# A helical minibinder against a serine/arginine-rich splicing factor 11-like protein

The target is serine/arginine-rich splicing factor 11-like from Cyprininae, possibly a single domain of it: MTSSTNVIQVTNVSPSSTAEQMRTLFGFIGTIDELRLFPPDDSPLPVTSRVCFVKFHEPESVGVSQHLTNTVFVDRALIVVPFAEDRPTCFPAVNCYPLSCVSI

The starting binder has 89 residues: DKEEKKYFKQLEKLINRAEKFLKKLLKSGNVDEMLILIQVARNIIKKFKKYKKYKKYVKKEEKKLKKFIRAFKKMEKIQELKKKKKNNN

In silico complex, binder last:
Amino acid sequence: MTSSTNVIQVTNVSPSSTAEQMRTLFGFIGTIDELRLFPPDDSPLPVTSRVCFVKFHEPESVGVSQHLTNTVFVDRALIVVPFAEDRPTCFPAVNCYPLSCVSI
Amino acid sequence: DKEEKKYFKQLEKLINRAEKFLKKLLKSGNVDEMLILIQVARNIIKKFKKYKKYKKYVKKEEKKLKKFIRAFKKMEKIQELKKKKKNNN
Repeated sequence: MTSSTNVIQVTNVSPSSTAEQMRTLFGFIGTIDELRLFPPDDSPLPVTSRVCFVKFHEPESVGVSQHLTNTVFVDRALIVVPFAEDRPTCFPAVNCYPLSCVSI
Repeated sequence: DKEEKKYFKQLEKLINRAEKFLKKLLKSGNVDEMLILIQVARNIIKKFKKYKKYKKYVKKEEKKLKKFIRAFKKMEKIQELKKKKKNNN
């Protein structure tokens, strides 16, 4: 049961994907309260993959959206998991960037 | 199993939602968003293909999806013709 979270983490997102495309993809599942795509569309950093965080208005959408795991979007399969809210300051903070998305 | 039935019922709901949105996108002519939903529907239908007991359902839904793909291709062609008309003006 994931009734304690309204947020999903979507990984393995193509570097050519945009926040608008992510809104379209998850918008038919549920009402989106907030969406963030890292790195941003205009980031100067080299991008090998992107991570998207989506906060749904309804917690039921978290379970439904996980069915998109292994759905090919653009050129690779998405991974959709619930994002634990035991650290609410990580969403949407820069400090919570996945290390795999940031070139050091 | 009962968990398996729940899983596939949820996938059916997703397909139905995607088909509703595709009908709306046909009216608006948004080719890019249609492509996204067609890709999603195709991948969800693939999950049913692994199980013989859903063979009739898969056949039905693939037929519906093919209709949306044909409509998408017609809209894509219309967009190309509109670009040519603008260039000629």

The site combines helical and strand surfaces. One target helix presents Q21, T24, L25, F28 and I29, another carries V64, H67 and L68, and a turn at T69 leads into the strand residues N70 to F73.

The binder lays two helices across this surface. From its first, Y7, Q10, L11 and L14 gather around target H67, while R17 and F21 meet target F28. From its second, E33, I36, L37 and V40 cover the target helix bearing T24 and F28, and N43 and K47 hydrogen-bond to the backbone of target V72 and T69, respectively.

All structures and binding effects here are computed, and however reasonable they look, none has been measured. Each candidate is built on, and compared with, the best design so far, which I call the template.

## N43->Q

With N43->Q in the binder's second helix, the modelled interface improves. The asparagine lies against target T71 and hydrogen-bonds to the backbone of V72. Glutamine keeps both interactions and also rests against V72 itself. Its extra methylene probably lets the same amide reach the strand more comfortably while covering more surface. Q43 goes into the template.

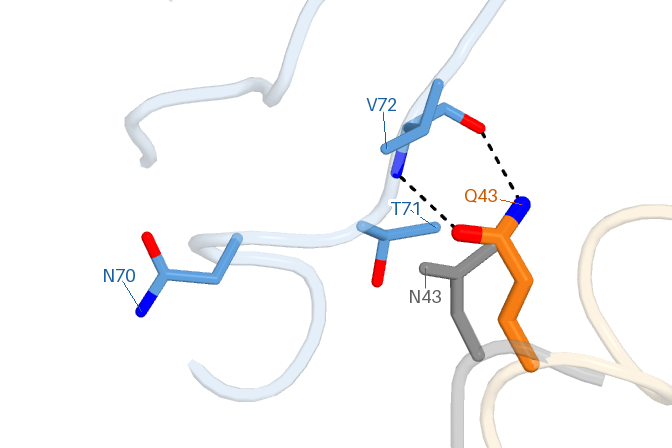
N43->Q beside target N70, T71 and V72, with the old side chain in gray, the new one in orange and target residues in blue. Each close-up shows one of several predicted models, with close polar atoms joined by dashes; the discussion ignores those that don't recur across predictions.

## I44->M

Making I44->M, one position along, causes the modelled interface to deteriorate sharply. The isoleucine only grazes target L68, and the methionine candidate cannot be placed reliably on the target. So light a contact hardly explains the loss. Perhaps the compact, branched side chain helps hold the binder's helices in position. I44 stays.

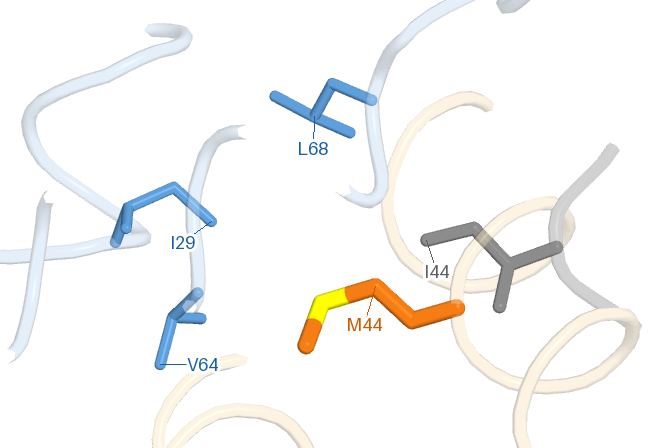
I44->M near target I29, V64 and L68.

## A18->M

The first-helix replacement A18->M leaves the modelled interface essentially unchanged. Alanine and methionine both touch target F28. Elsewhere, binder L14 gains contact with F28, I44 settles against target L68, and K47 hydrogen-bonds to the backbone of target H67. There seems to be room for the longer side chain, but the added contacts bring no net benefit, and the template keeps A18.

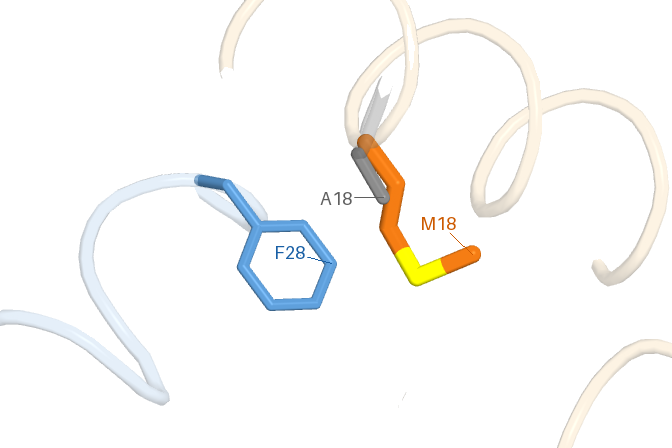
A18->M next to target F28.

## K5->R/N16->R

Introducing K5->R/N16->R makes no appreciable difference to the modelled interface. Neither first-helix position has a lasting contact with the target before or after, which is probably why arginine is tolerated at both. The pair is not carried forward.

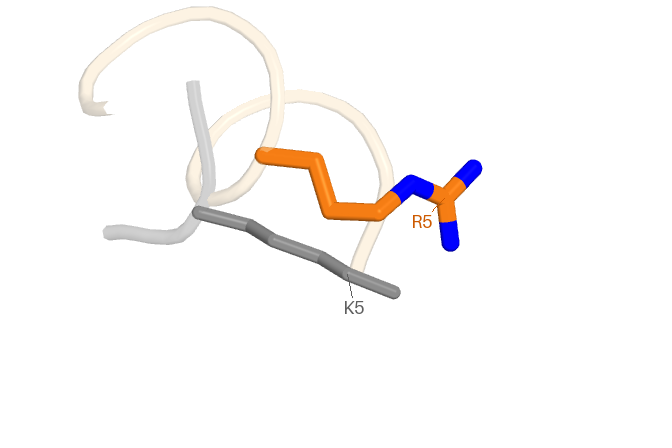
K5->R, with no target residue near enough to be drawn.

## F21->A/E33->Q/I44->N

Under F21->A/E33->Q/I44->N, the modelled interface deteriorates badly, and no trustworthy bound arrangement emerges. In the template, binder F21 lies against target F28, E33 hydrogen-bonds to target T24 while sitting near the like-charged E20, and I44 brushes target L68. This candidate removes an aromatic ring, neutralizes a charge and makes a hydrophobic position polar, so the effects cannot be separated. Position 44 is a suspect, since methionine alone was so damaging there. The template stands.

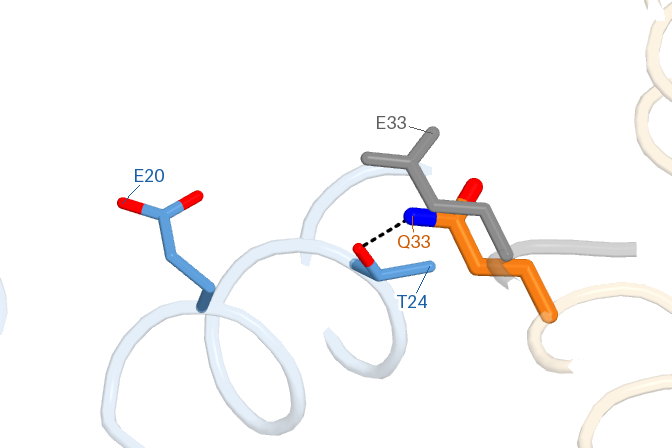
E33->Q beside target E20 and T24.

## R17->K/K47->R

The exchange R17->K/K47->R, one replacement in each helix, improves the modelled interface. Binder R17 hydrogen-bonds to the backbone of target I29, whereas K17 lies along target F28. At position 47, lysine only skims target T69 in the template, but arginine hydrogen-bonds to the backbone of H67 and T69 and also to T71. Binder L14 gains contact with target F28, and V40 loses its contact with target L25.

Arginine's broad guanidinium group is well suited to bridging the oxygens presented by a turn. That is an attractive explanation, although the two replacements arrive together and may share the credit. Both enter the template.

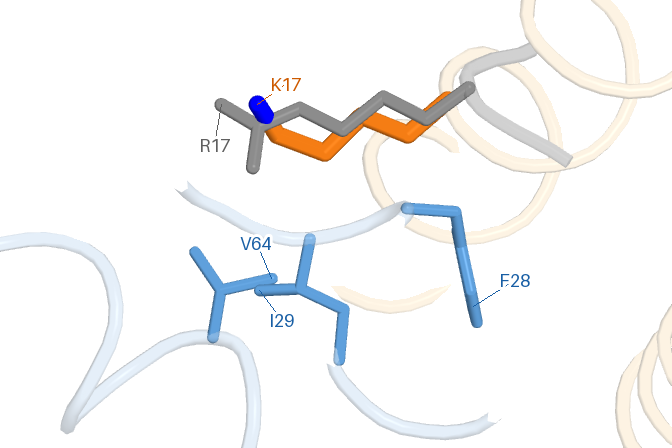
R17->K near target F28, I29 and V64.

## L11->P/K17->R

The modelled interface deteriorates severely with L11->P/K17->R, both in the first helix. Binder L11 rests against target H67; proline loses that contact, and neighbouring Q10 no longer lies against the histidine either. R17 touches target F28 and I29 and forms a salt bridge with E58, while binder V40 picks up target L25 and T71, and F48 reaches H67. These gains do not compensate. Proline is the likelier cause, since it lacks the backbone NH a helix needs, and arginine at 17 served in earlier templates. Neither replacement is kept.

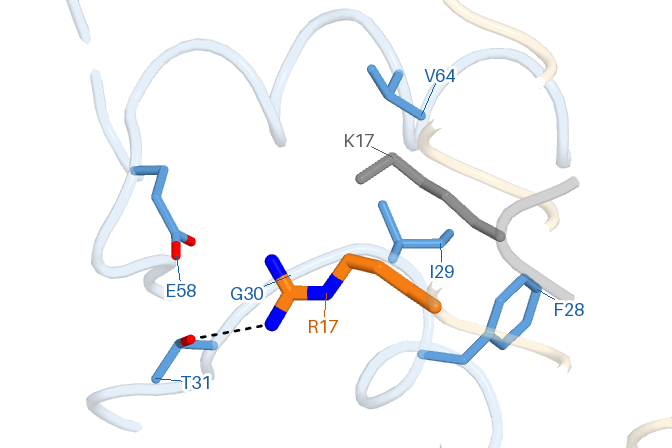
K17->R among target F28, I29, E58 and V64.

## R47->L

R47->L on its own makes the modelled interface deteriorate drastically, leaving no dependable placement of the binder. Leucine's side chain cannot reproduce arginine's hydrogen bonds to target H67, T69 and T71. This single replacement shows how much the template depends on position 47, and suggests that the turn wants a polar partner. R47 is retained.

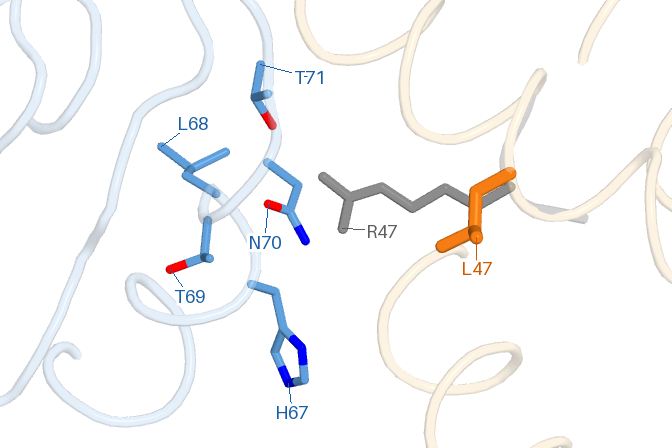
R47->L laid onto the template's pose, beside target H67 to T71.

## L37->V/R47->Q

For L37->V/R47->Q in the second helix, the modelled interface again deteriorates greatly, and the binder's position becomes uncertain. In the template, L37 leans on target F28 and R47 engages the turn. Valine is shorter than leucine and less favourable in a helix. Glutamine can donate hydrogen bonds but lacks arginine's reach and charge. Losing R47 could be enough to explain the result, though valine may contribute. Both are discarded.

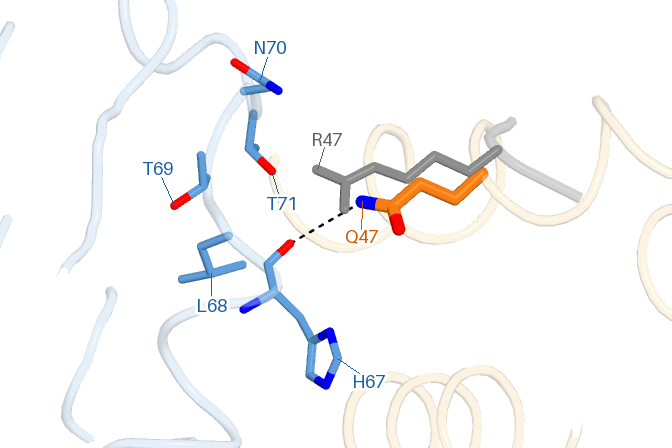
R47->Q beside target H67 to T71.

## L11->A

Trimming the first helix with L11->A makes the modelled interface deteriorate. Alanine still touches target H67, but its methyl group presumably covers less of the ring than leucine does. The distant hydrogen bond from binder E33 to target T24 also disappears, which may reflect a small shift of the whole binder. L11 remains.

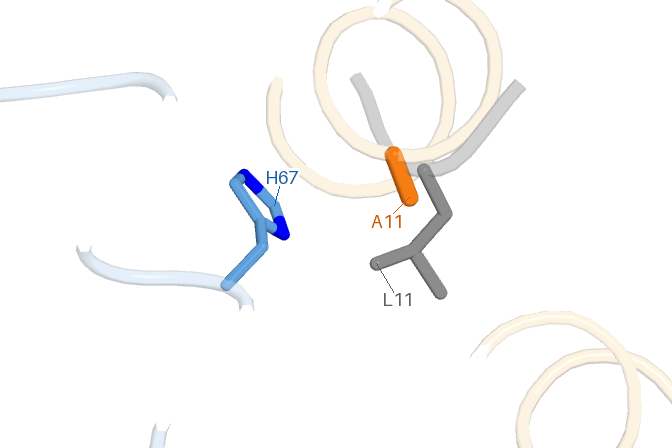
L11->A against target H67.

## I36->L

When I36->L is made in the second helix, the modelled interface deteriorates. Isoleucine sits among target Q21, T24, L25 and F73. Leucine keeps Q21 and F73 but loses T24 and L25, and new contacts from binder V40 to target L25 and T71 do not make up for it. The two side chains are isomers, so shape is the likely issue: branching close to the backbone seems to fill this hollow better. The template keeps I36.

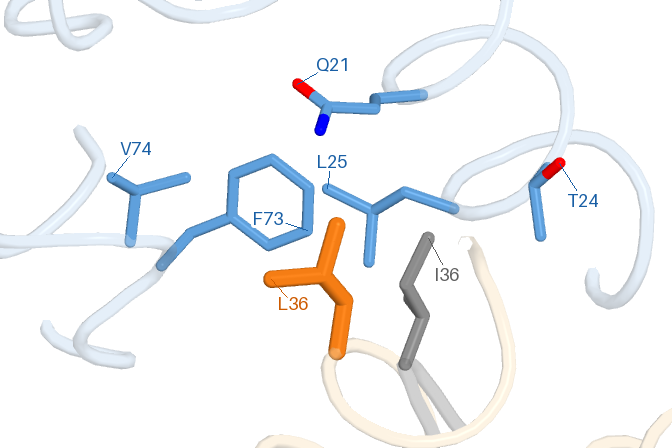
I36->L among target Q21, T24, L25, F73 and V74.

## L37->M/Q43->N

A steep deterioration of the modelled interface follows L37->M/Q43->N. Methionine preserves leucine's contact with target F28, which binder V40 now touches too. Asparagine at 43 keeps target T71 but loses both the contact with V72 and the hydrogen bond to its backbone. That agrees with the earlier preference for glutamine, although N43 did make this bond in the starting design, and methionine's share of the loss is unknown. Neither is adopted.

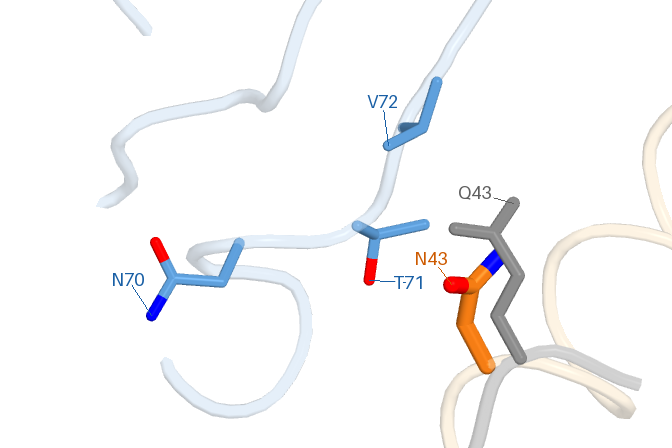
Q43->N beside target N70, T71 and V72.

## L11->F

With the aromatic replacement L11->F, the modelled interface deteriorates heavily. Phenylalanine still meets target H67, while in the other helix I36 loses target L25 and V40 gains it. These modest changes do not account for so large an effect. The rigid ring may alter how the binder sits, and since alanine also does worse, the position appears to want leucine's intermediate size and shape. L11 is kept.

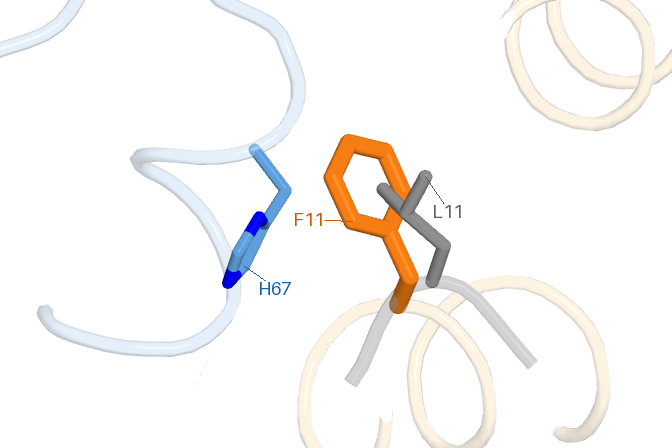
L11->F against target H67.

## L11->K/K13->L/A18->G

The first-helix combination L11->K/K13->L/A18->G causes the modelled interface to deteriorate. Lysine maintains contact with target H67, position 13 only brushes target V64 with either side chain, and glycine gives up most of alanine's contact with target F28. Binder V40 gains target L25 and T71, and R47 adds a hydrogen bond to the backbone of target N70. A charge in place of L11 and a helix-weakening glycine are both plausible costs, but neither is isolated here. The template is unchanged.

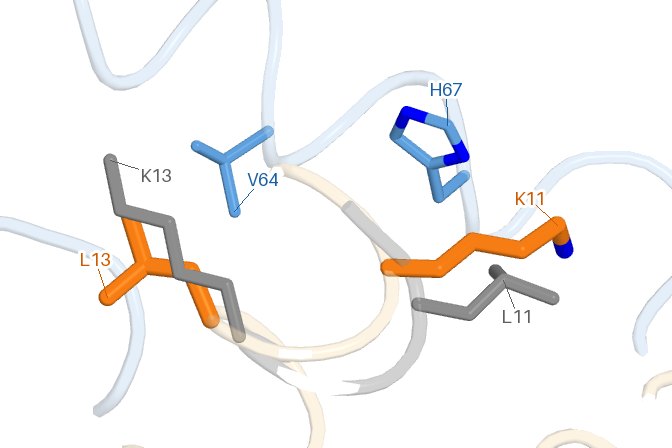
L11->K and K13->L near target V64 and H67.

## E12->K/N16->R/F21->A

With E12->K/N16->R/F21->A, also in the first helix, the modelled interface improves. Positions 12 and 16 make no persistent target contact before or after. Alanine at 21 only grazes target F28, where phenylalanine lay against it, and binder L37 gains contact with target T24.

The contacts do not clearly explain the gain. Removing the ring may let the second helix settle closer, or the added positive charge may help. N16->R made no difference when paired with K5->R, but no single replacement can be credited here. F21 is evidently dispensable in this setting, which casts more suspicion on the other replacements in F21->A/E33->Q/I44->N. All three replacements in this candidate join the template.

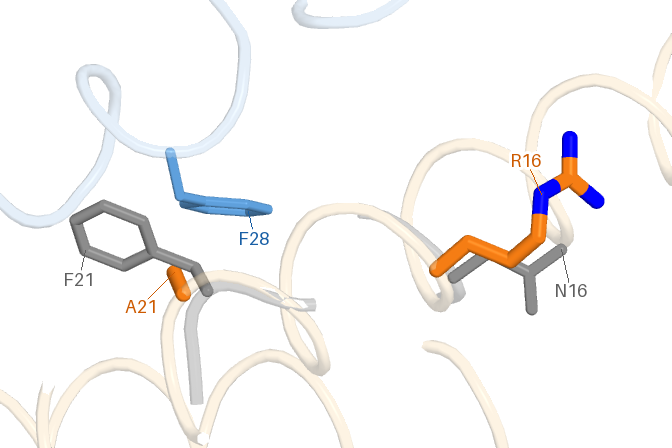
F21->A and N16->R, shown with target F28.

## E33->K

Reversing a second-helix charge with E33->K leaves the modelled interface much as it was. Glutamate touches target T24 and hydrogen-bonds to it. Lysine keeps the contact but trades the hydrogen bond for a salt bridge with target E20. The two polar interactions appear to be of similar worth, and E33 stays.

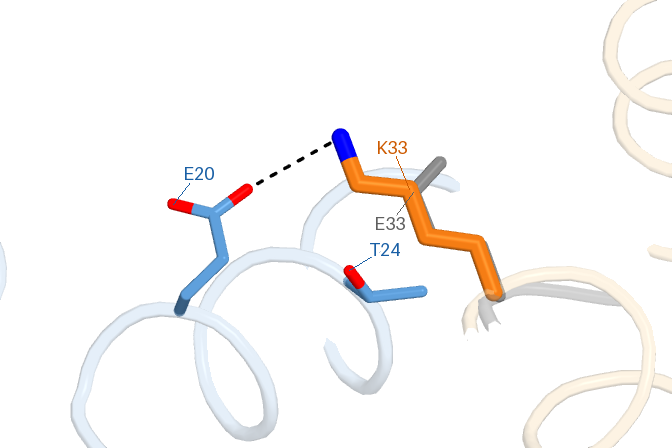
E33->K beside target E20 and T24.

## R47->H

After R47->H, the modelled interface deteriorates profoundly, with no credible bound position. Histidine is polar but short and mostly uncharged, and probably cannot span target H67, T69 and T71 as arginine does. Together with the leucine and glutamine candidates, this suggests that the turn needs a long, positively charged donor. R47 remains.

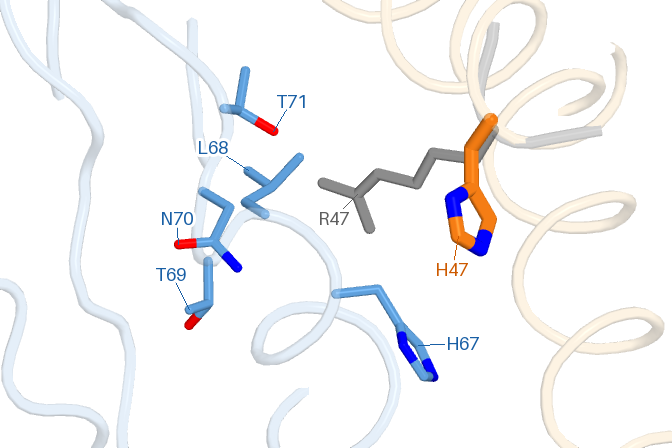
R47->H laid onto the template's pose, beside target H67 to T71.

## The resulting design

The best design overall is the E12->K/N16->R/F21->A candidate, which also inherits N43->Q and R17->K/K47->R: DKEEKKYFKQLKKLIRKAEKALKKLLKSGNVDEMLILIQVARQIIKRFKKYKKYKKYVKKEEKKLKKFIRAFKKMEKIQELKKKKKNNN

Its modelled interface is far better than that of the starting binder and is predicted with confidence. In this model, binder K13 forms a salt bridge with target E60, L14 lies against target F28, I29 and V64, and K17 rests along F28 and I29 while hydrogen-bonding to the I29 backbone.

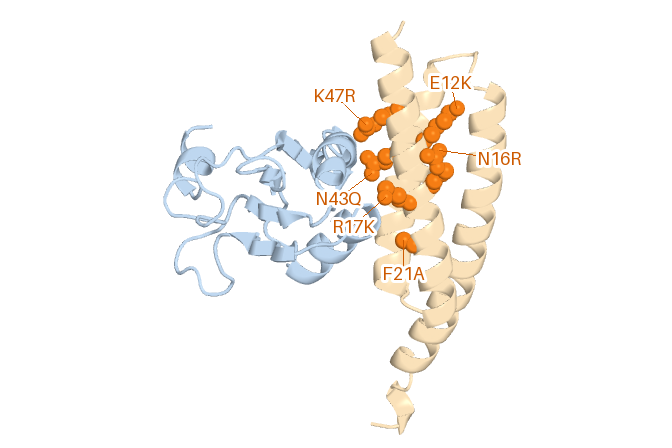
The whole final complex, with the target in pale blue, the binder in pale orange and side chains that differ from the start as orange spheres.

## What this target wants from a binder

The predictions favor long hydrogen-bond donors along the target's turn and strand: arginine at binder position 47 for H67, T69 and T71, and glutamine at 43 for the V72 backbone. They also favor closely fitting aliphatic side chains, with isoleucine at 36 among target Q21, T24, L25 and F73, and leucine at 11 against target H67, alongside binder Y7 and Q10. Binder L14, K17, A18 and L37 cover target F28 in the best model, which needs no aromatic ring at 21.

There is latitude at binder position 18 for methionine, at 33 for either charge, and at the non-contacting positions 5, 12 and 16 for basic residues. The predictions argue against shorter or nonpolar residues at 47, a smaller or aromatic residue at 11, leucine at 36, and proline in the first helix. They also favor leaving I44 alone, even though it makes little contact with the target.